A nanobody against a Bacteroidales helix-turn-helix domain protein

The nanobody in this study covered a largely helical surface near the N-terminus of its target, a helix-turn-helix domain protein from Bacteroidales. On this surface a tyrosine and several aliphatic side chains lay among arginines and glutamates. All structures and binding changes described here were computed, and none was checked by experiment.

Target sequence: MYTEEQYRYALARVEALLPRMEDETMSAPEEQELAIMSDVVASYEEEHYPLESLTLGELISYALKEQGKSQAELARELGISPSRVSDFVNDKSEPSLSLAGRICQALGLSAELVLGCATPTYA

Starting nanobody: EVQLVESGGGLVQPGRSLTLSCAASGFDFSDAGMGWYRQAPGKQRELVAAIFGGGSIYADSVKGRFTISRDNAKNSIYLQMNSLRPEDTALYYCAATLDYGSPDYYWGQGTQVTVSS

Folding the sequences together gives this model.
Amino acid sequence: MYTEEQYRYALARVEALLPRMEDETMSAPEEQELAIMSDVVASYEEEHYPLESLTLGELISYALKEQGKSQAELARELGISPSRVSDFVNDKSEPSLSLAGRICQALGLSAELVLGCATPTYA
Amino acid sequence: EVQLVESGGGLVQPGRSLTLSCAASGFDFSDAGMGWYRQAPGKQRELVAAIFGGGSIYADSVKGRFTISRDNAKNSIYLQMNSLRPEDTALYYCAATLDYGSPDYYWGQGTQVTVSS
């Protein structure tokens, strides 16, 4: 629906306007623009980045919930401890490439989706 | 100095058409986000149409009736207004965002459009 150039413009506008929203100093034109540009951003992201904004841990959590599967069940399928699965789910560590492939198989996820996940921020 | 000068407003009957023009100077026109806003008596200024990033967006109330366009050679934007209705009566303003990382707008002085039988 929107172009990448429109998306980048809309994102910059939302960022520029957010401080005035937080300070409650927005004018009516600014409110109208923020609403429209936020819709551009959301629509573009929904079309182009639906699950790729998730970290690997978030993706695993989502997949387990969708399948009604526990972390303990995943751990048994992978042949690893539940604490290692918990570490992956909470973004405390990353699996090896080999283990990531087994996670894809266990959860029915494409390797492309798993490799495209967002990098978690470390403290 | 940034200047935006609107023209083309007037009194017209419902169902008729007008073309508004906005001539811009004092900034790099080709990269600016541009738009038309309007303000009816007793109401807040509202977005009508914007042109940015190689495309255009419109308020729901004017979709299919109004068309925004840009001519970079003339440093101008236009608003073609067809099938005008009494509720389109307002002061129409040209607006520009020169540095889109800044929230600030540049405004023209407005051109009045009045739709009345």

Numbering is sequential along each chain and follows no antibody scheme. In the starting model, the binder's CDR3 lay across target residues from Tyr9 to Glu33, CDR2 reached Thr3, Gln6, Tyr9, Ile36 and Met37, and the framework covered Ala28, Pro29 and Ile36. Each design was made from, and compared with, the best sequence so far, called the parent sequence.

The first design, Leu98→Glu, changed a CDR3 residue that had no lasting contact with the target. Predicted binding was essentially unchanged. The glutamate found no partner either, which probably explains why its charge mattered little.

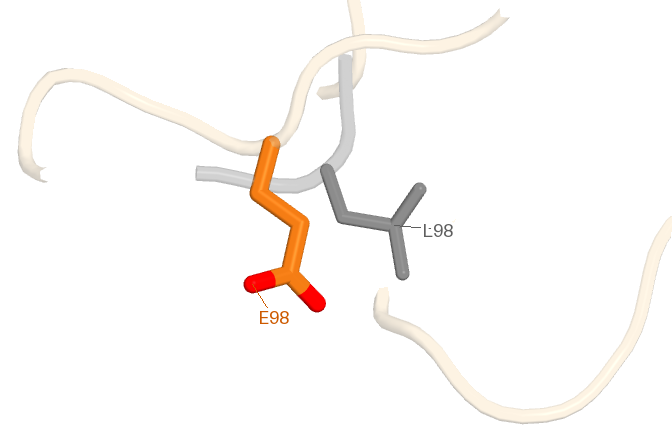
Leu98→Glu, with the old side chain gray and the new one orange; target residues, blue in these close-ups, are too distant to appear here. Here and below, any dashes link polar atoms that lie close in one sampled model; the text follows the consensus of the predictions, so the two can differ.

Ser102→His replaced a CDR3 residue that made a backbone hydrogen bond to target Arg13. The substitution was computed to be neutral. Histidine kept the bond, as might be expected of an interaction through the main chain.

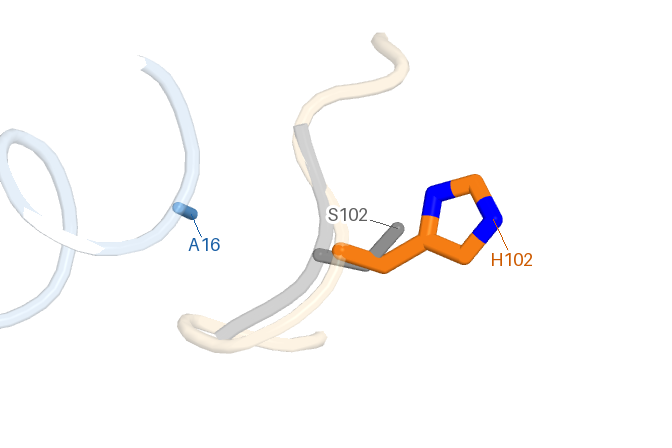
Ser102→His beside target Ala16.

Phe52→Leu/Gly53→Tyr/Pro103→Trp altered two loops. In CDR2, Phe52 had rested against target Gln6, Tyr9 and Met37, and Gly53 had made a backbone hydrogen bond to Thr3. In CDR3, Pro103 had touched target Ala16 and Arg20. The result was a large predicted loss. The binder could not be placed reliably, and no single substitution could be blamed.

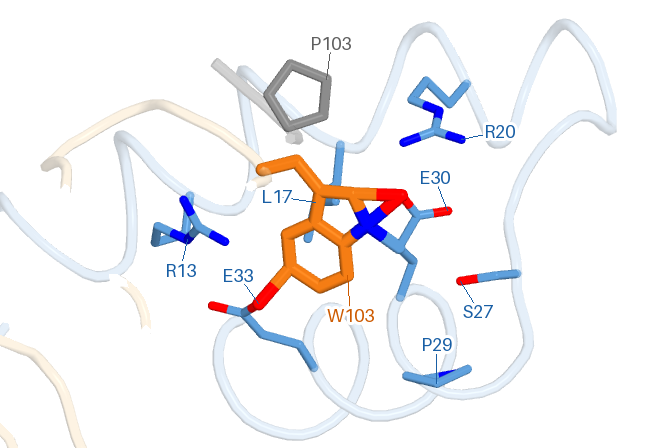
Pro103→Trp among target Arg13, Leu17, Arg20, Glu30 and Glu33.

Gly53→Tyr/Pro103→Gln/Tyr105→Arg changed the same glycine and proline along with CDR3 Tyr105, which lay against target Glu30 and Glu33 and hydrogen-bonded to the latter. This combination was computed to be unfavorable. Its binding geometry was uncertain, so the cause remained open, but offering an arginine to the two glutamates was not enough to preserve predicted binding.

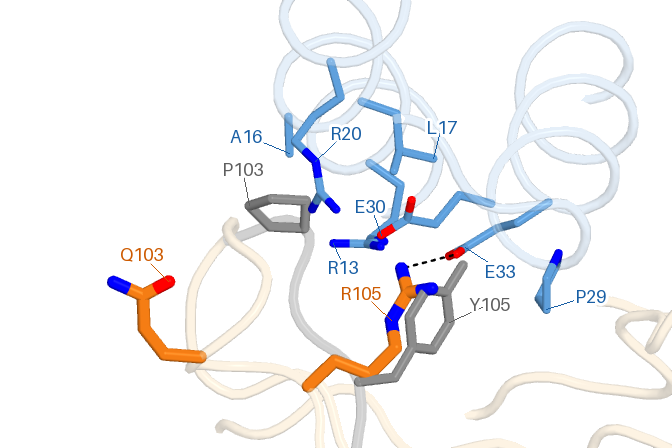
Tyr105→Arg and Pro103→Gln near target Arg13, Arg20, Glu30 and Glu33.

Thr97→Gly/Tyr100→Gln/Tyr105→Lys was confined to CDR3. Thr97 had hydrogen-bonded to target Tyr9 and touched Arg13. Binder Tyr100 had covered Tyr9, Ala12 and Arg13, with a backbone hydrogen bond to the arginine, while Tyr105 had met the two glutamates. Predicted binding fell sharply, and no dependable model of the complex emerged. Removing two aromatic rings while adding a flexible glycine may have cost both packing and loop order.

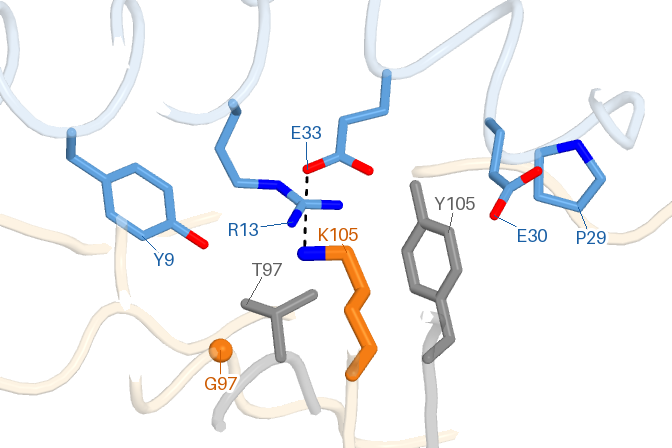
Tyr105→Lys and Thr97→Gly with target Tyr9, Arg13, Pro29, Glu30 and Glu33.

Phe52→Tyr/Tyr100→Pro/Pro103→Ser replaced both rings that touched target Tyr9, and the proline beside Ala16 and Arg20. There was no appreciable predicted change. Tyr52 and Pro100 each met Tyr9, Pro100 retained the backbone bond to Arg13, and Ser103 hydrogen-bonded to Arg20. The framework gained contacts with target Gln32 and Glu33, while hydrogen bonds to Thr3 and Tyr9 and the contact of binder Ile57 with Ile36 disappeared. These changes may have offset one another.

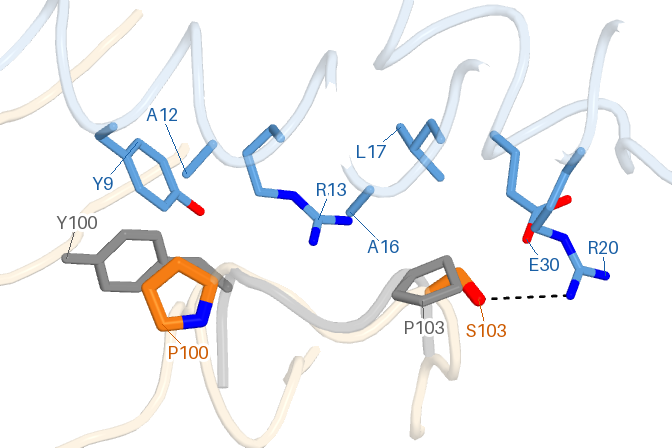
Tyr100→Pro and Pro103→Ser facing target Tyr9, Ala12, Arg13, Ala16 and Arg20.

Tyr100→Phe removed only the hydroxyl from the ring lying over target Tyr9, Ala12 and Arg13. The design was computed to be on a par with the parent sequence, which was still the starting nanobody. Phenylalanine stayed against Tyr9 and Ala12, and a backbone bond to Arg13 now came from binder Pro103 instead. The hydroxyl appeared dispensable.

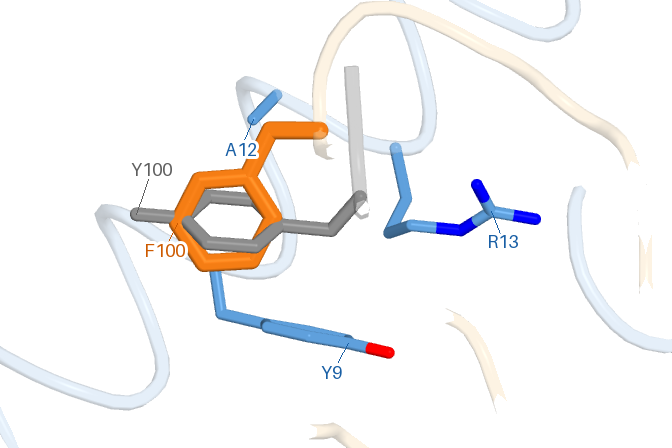
Tyr100→Phe against target Tyr9, Ala12 and Arg13.

Thr97→Val exchanged a hydroxyl for a methyl group in the residue that hydrogen-bonded to target Tyr9 and touched Arg13. It gave a predicted gain and became part of the parent sequence. Valine kept the Arg13 contact but lost the hydrogen bond, so the contacts alone did not explain the gain. Possibly the bond had not repaid the cost of stripping water from the hydroxyl, a cost that the similarly shaped valine avoids.

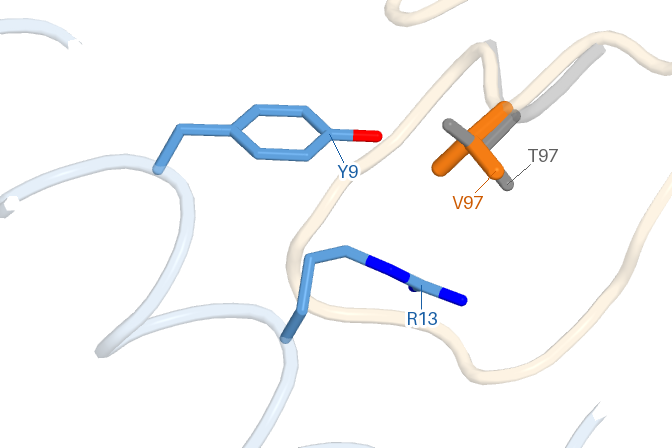
Thr97→Val next to target Tyr9 and Arg13.

Phe52→Tyr, now on its own, added a hydroxyl to the CDR2 ring that contacted target Gln6, Tyr9 and Met37. A predicted loss followed, without a trustworthy binding geometry. The hydroxyl may have been hard to accommodate in this setting, although the earlier neutral combination containing Tyr52 suggested that its effect depended on other residues.

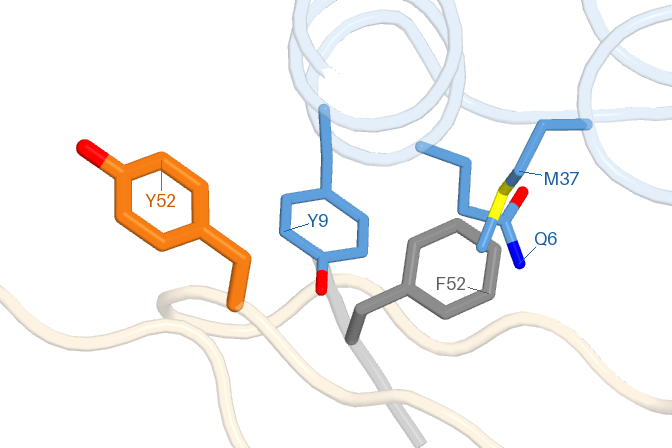
Phe52→Tyr with target Gln6, Tyr9 and Met37.

Phe52→Ile presented a branched aliphatic side chain to the same target residues. It was computed to be strongly unfavorable. The new contacts could not be established, but hydrophobicity alone seemed insufficient, perhaps because a flat ring fits better against Tyr9.

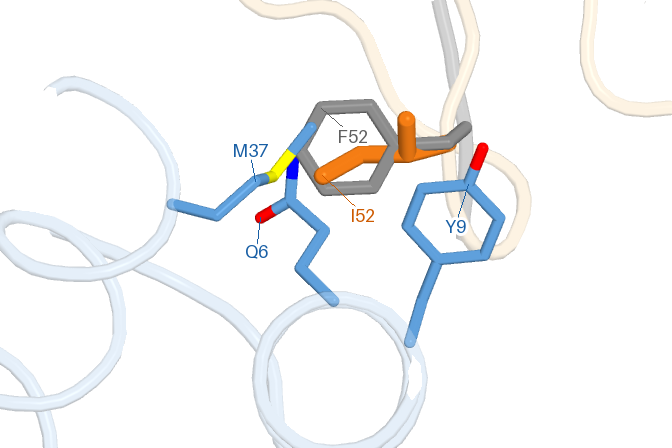
Phe52→Ile with target Gln6, Tyr9 and Met37.

Phe52→Asp put a short, charged side chain in place of that ring. The predicted loss was again large, and the binder's position was uncertain. Aspartate would be expected to fill less space and to be costly to desolvate beside target Tyr9 and Met37.

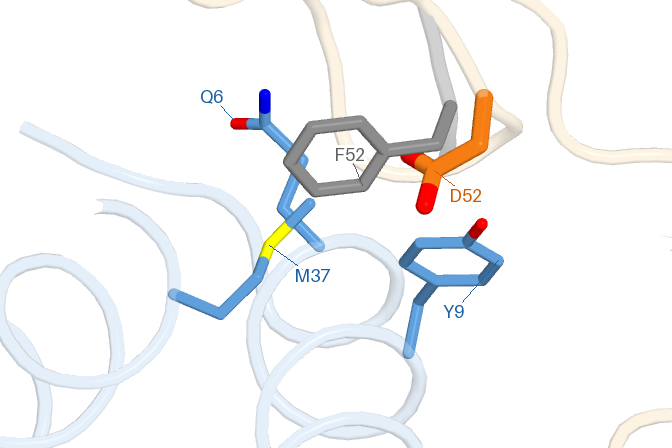
Phe52→Asp laid onto the parent sequence's pose, near target Gln6, Tyr9 and Met37.

Gly53→Leu added a side chain where the CDR2 backbone bonded to target Thr3. Predicted binding weakened. Leucine made no persistent contact, and binder Phe52 and Ile57 parted from Met37 and Ile36, respectively, although contacts formed elsewhere with target Gln6, Gln32 and Glu33. Both designs containing Tyr53 had also fared poorly, consistent with a loop that prefers the small size or backbone freedom of glycine.

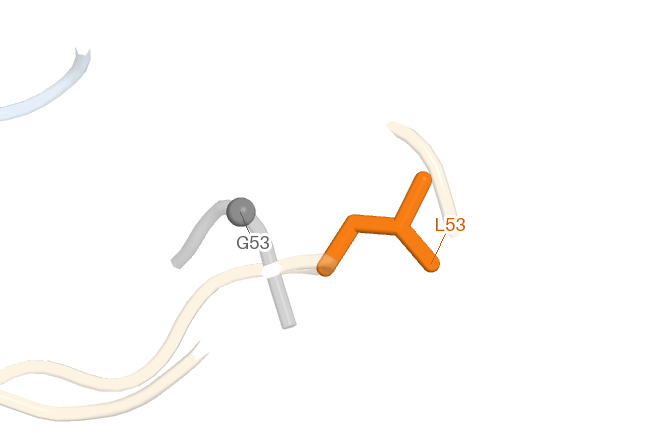
Gly53→Leu, with the old binder laid onto the new pose and no target residue near enough to draw.

Pro103→Trp enlarged a CDR3 residue that, in this parent sequence, touched target Arg20. The substitution was computed to be unfavorable. Tryptophan still lay against Arg20, but the salt bridge between that arginine and binder Asp104 was lost. The bulky indole probably disturbed the neighboring ion pair.

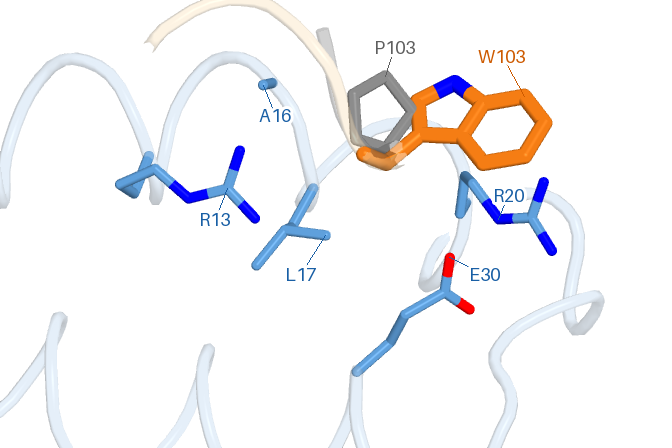
Pro103→Trp among target Arg13, Ala16, Leu17, Arg20 and Glu30.

Gly54→Asp/Gly55→Ala/Gly101→Tyr replaced three glycines. In CDR2, Gly54 had no stable contact and Gly55 only grazed target Gln6, while CDR3 Gly101 just reached Ala16. The design brought a predicted gain, and all three substitutions were carried forward. Asp54 made a backbone hydrogen bond to target Glu5, Ala55 rested against the same residue, and Tyr101 covered Ala12 and Glu15. The framework gained contacts with Gln32 and Glu33, whereas the binder's Phe52, Gly53 and Ile57 lost those with Met37, Thr3 and Ile36, respectively. Added packing and stiffer loops may both have helped, but the individual contributions were not separated.

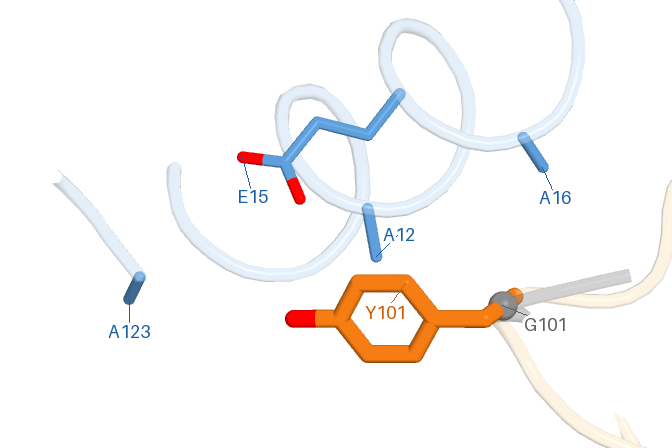
Gly101→Tyr near target Ala12, Glu15, Ala16 and Ala123.

Phe52→Ile/Ile57→Trp/Pro103→Ile changed three packing residues. Phe52 now touched target Glu5, Gln6 and Tyr9, its CDR2 neighbor Ile57 met Gln6, Met37 and Val40, and Pro103 lay against Arg20. The computed effect was a large loss, with no reliable placement of the binder. Ile52 alone had been strongly unfavorable before and could have accounted for this, so little could be concluded about the other two substitutions.

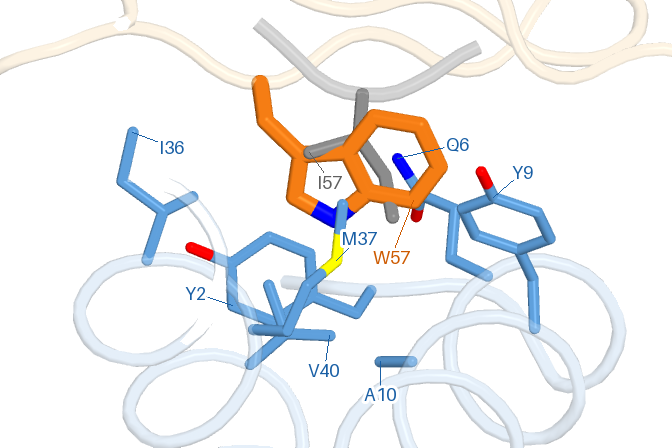
Ile57→Trp surrounded by target Tyr2, Gln6, Tyr9, Ile36, Met37 and Val40.

Tyr100→Pro replaced a residue that by then touched target Tyr9 and made a backbone hydrogen bond to Arg13. It was computed to be favorable and was retained. Proline preserved both interactions, while binder Ala55 gained contact with Gln6 and Phe52 withdrew from Glu5 and Gln6. Proline may have held CDR3 nearer its bound shape. In the earlier neutral combination, such a benefit could have been masked by the accompanying substitutions or have required residues introduced since.

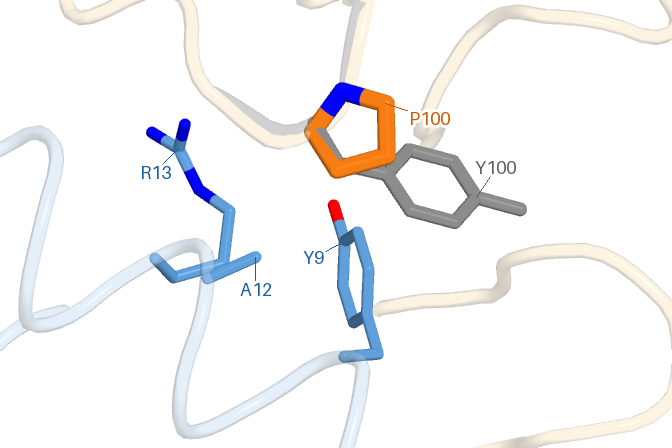
Tyr100→Pro against target Tyr9, Ala12 and Arg13.

The best design overall thus carried Gly54→Asp/Gly55→Ala/Thr97→Val/Tyr100→Pro/Gly101→Tyr. It showed a large predicted gain over the starting nanobody, and its interface was modelled with moderate confidence.

Final nanobody: EVQLVESGGGLVQPGRSLTLSCAASGFDFSDAGMGWYRQAPGKQRELVAAIFGDASIYADSVKGRFTISRDNAKNSIYLQMNSLRPEDTALYYCAAVLDPYSPDYYWGQGTQVTVSS

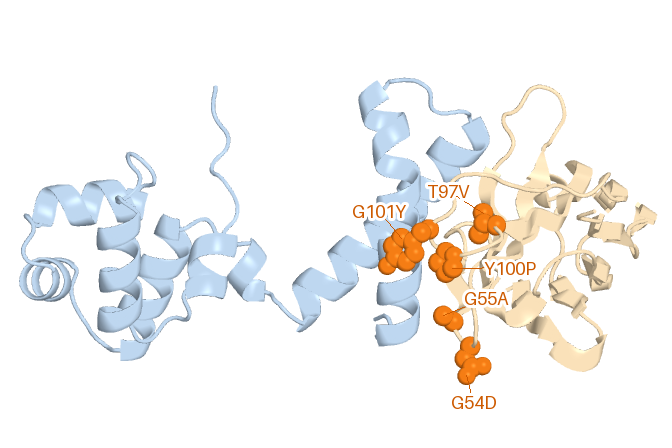
The final complex, with the target pale blue, the binder pale orange and the side chains that differ from the start as orange spheres.

For this target, the predictions favored a binder whose CDR3 followed the helix from Tyr9 to Arg20, with a small nonpolar valine at position 97 against Arg13 and a proline at 100 against Tyr9. Backbone hydrogen bonds to Arg13 from positions 100 and 102 survived some very different side chains. In CDR2, phenylalanine was preferred at 52, beside target Tyr9, and glycine at 53. Binder Asp54, Ala55 and Tyr101 were favored as a set. The best model also kept Asp104 paired with target Arg20, Tyr105 against Glu30 and Glu33, Ile57 against Met37 and Val40, and the framework over Pro29, although none of these was tested alone. The predictions argued against aliphatic or acidic residues at 52, tyrosine there as a lone substitution, bulk at 53, and tryptophan at 103 next to the salt bridge.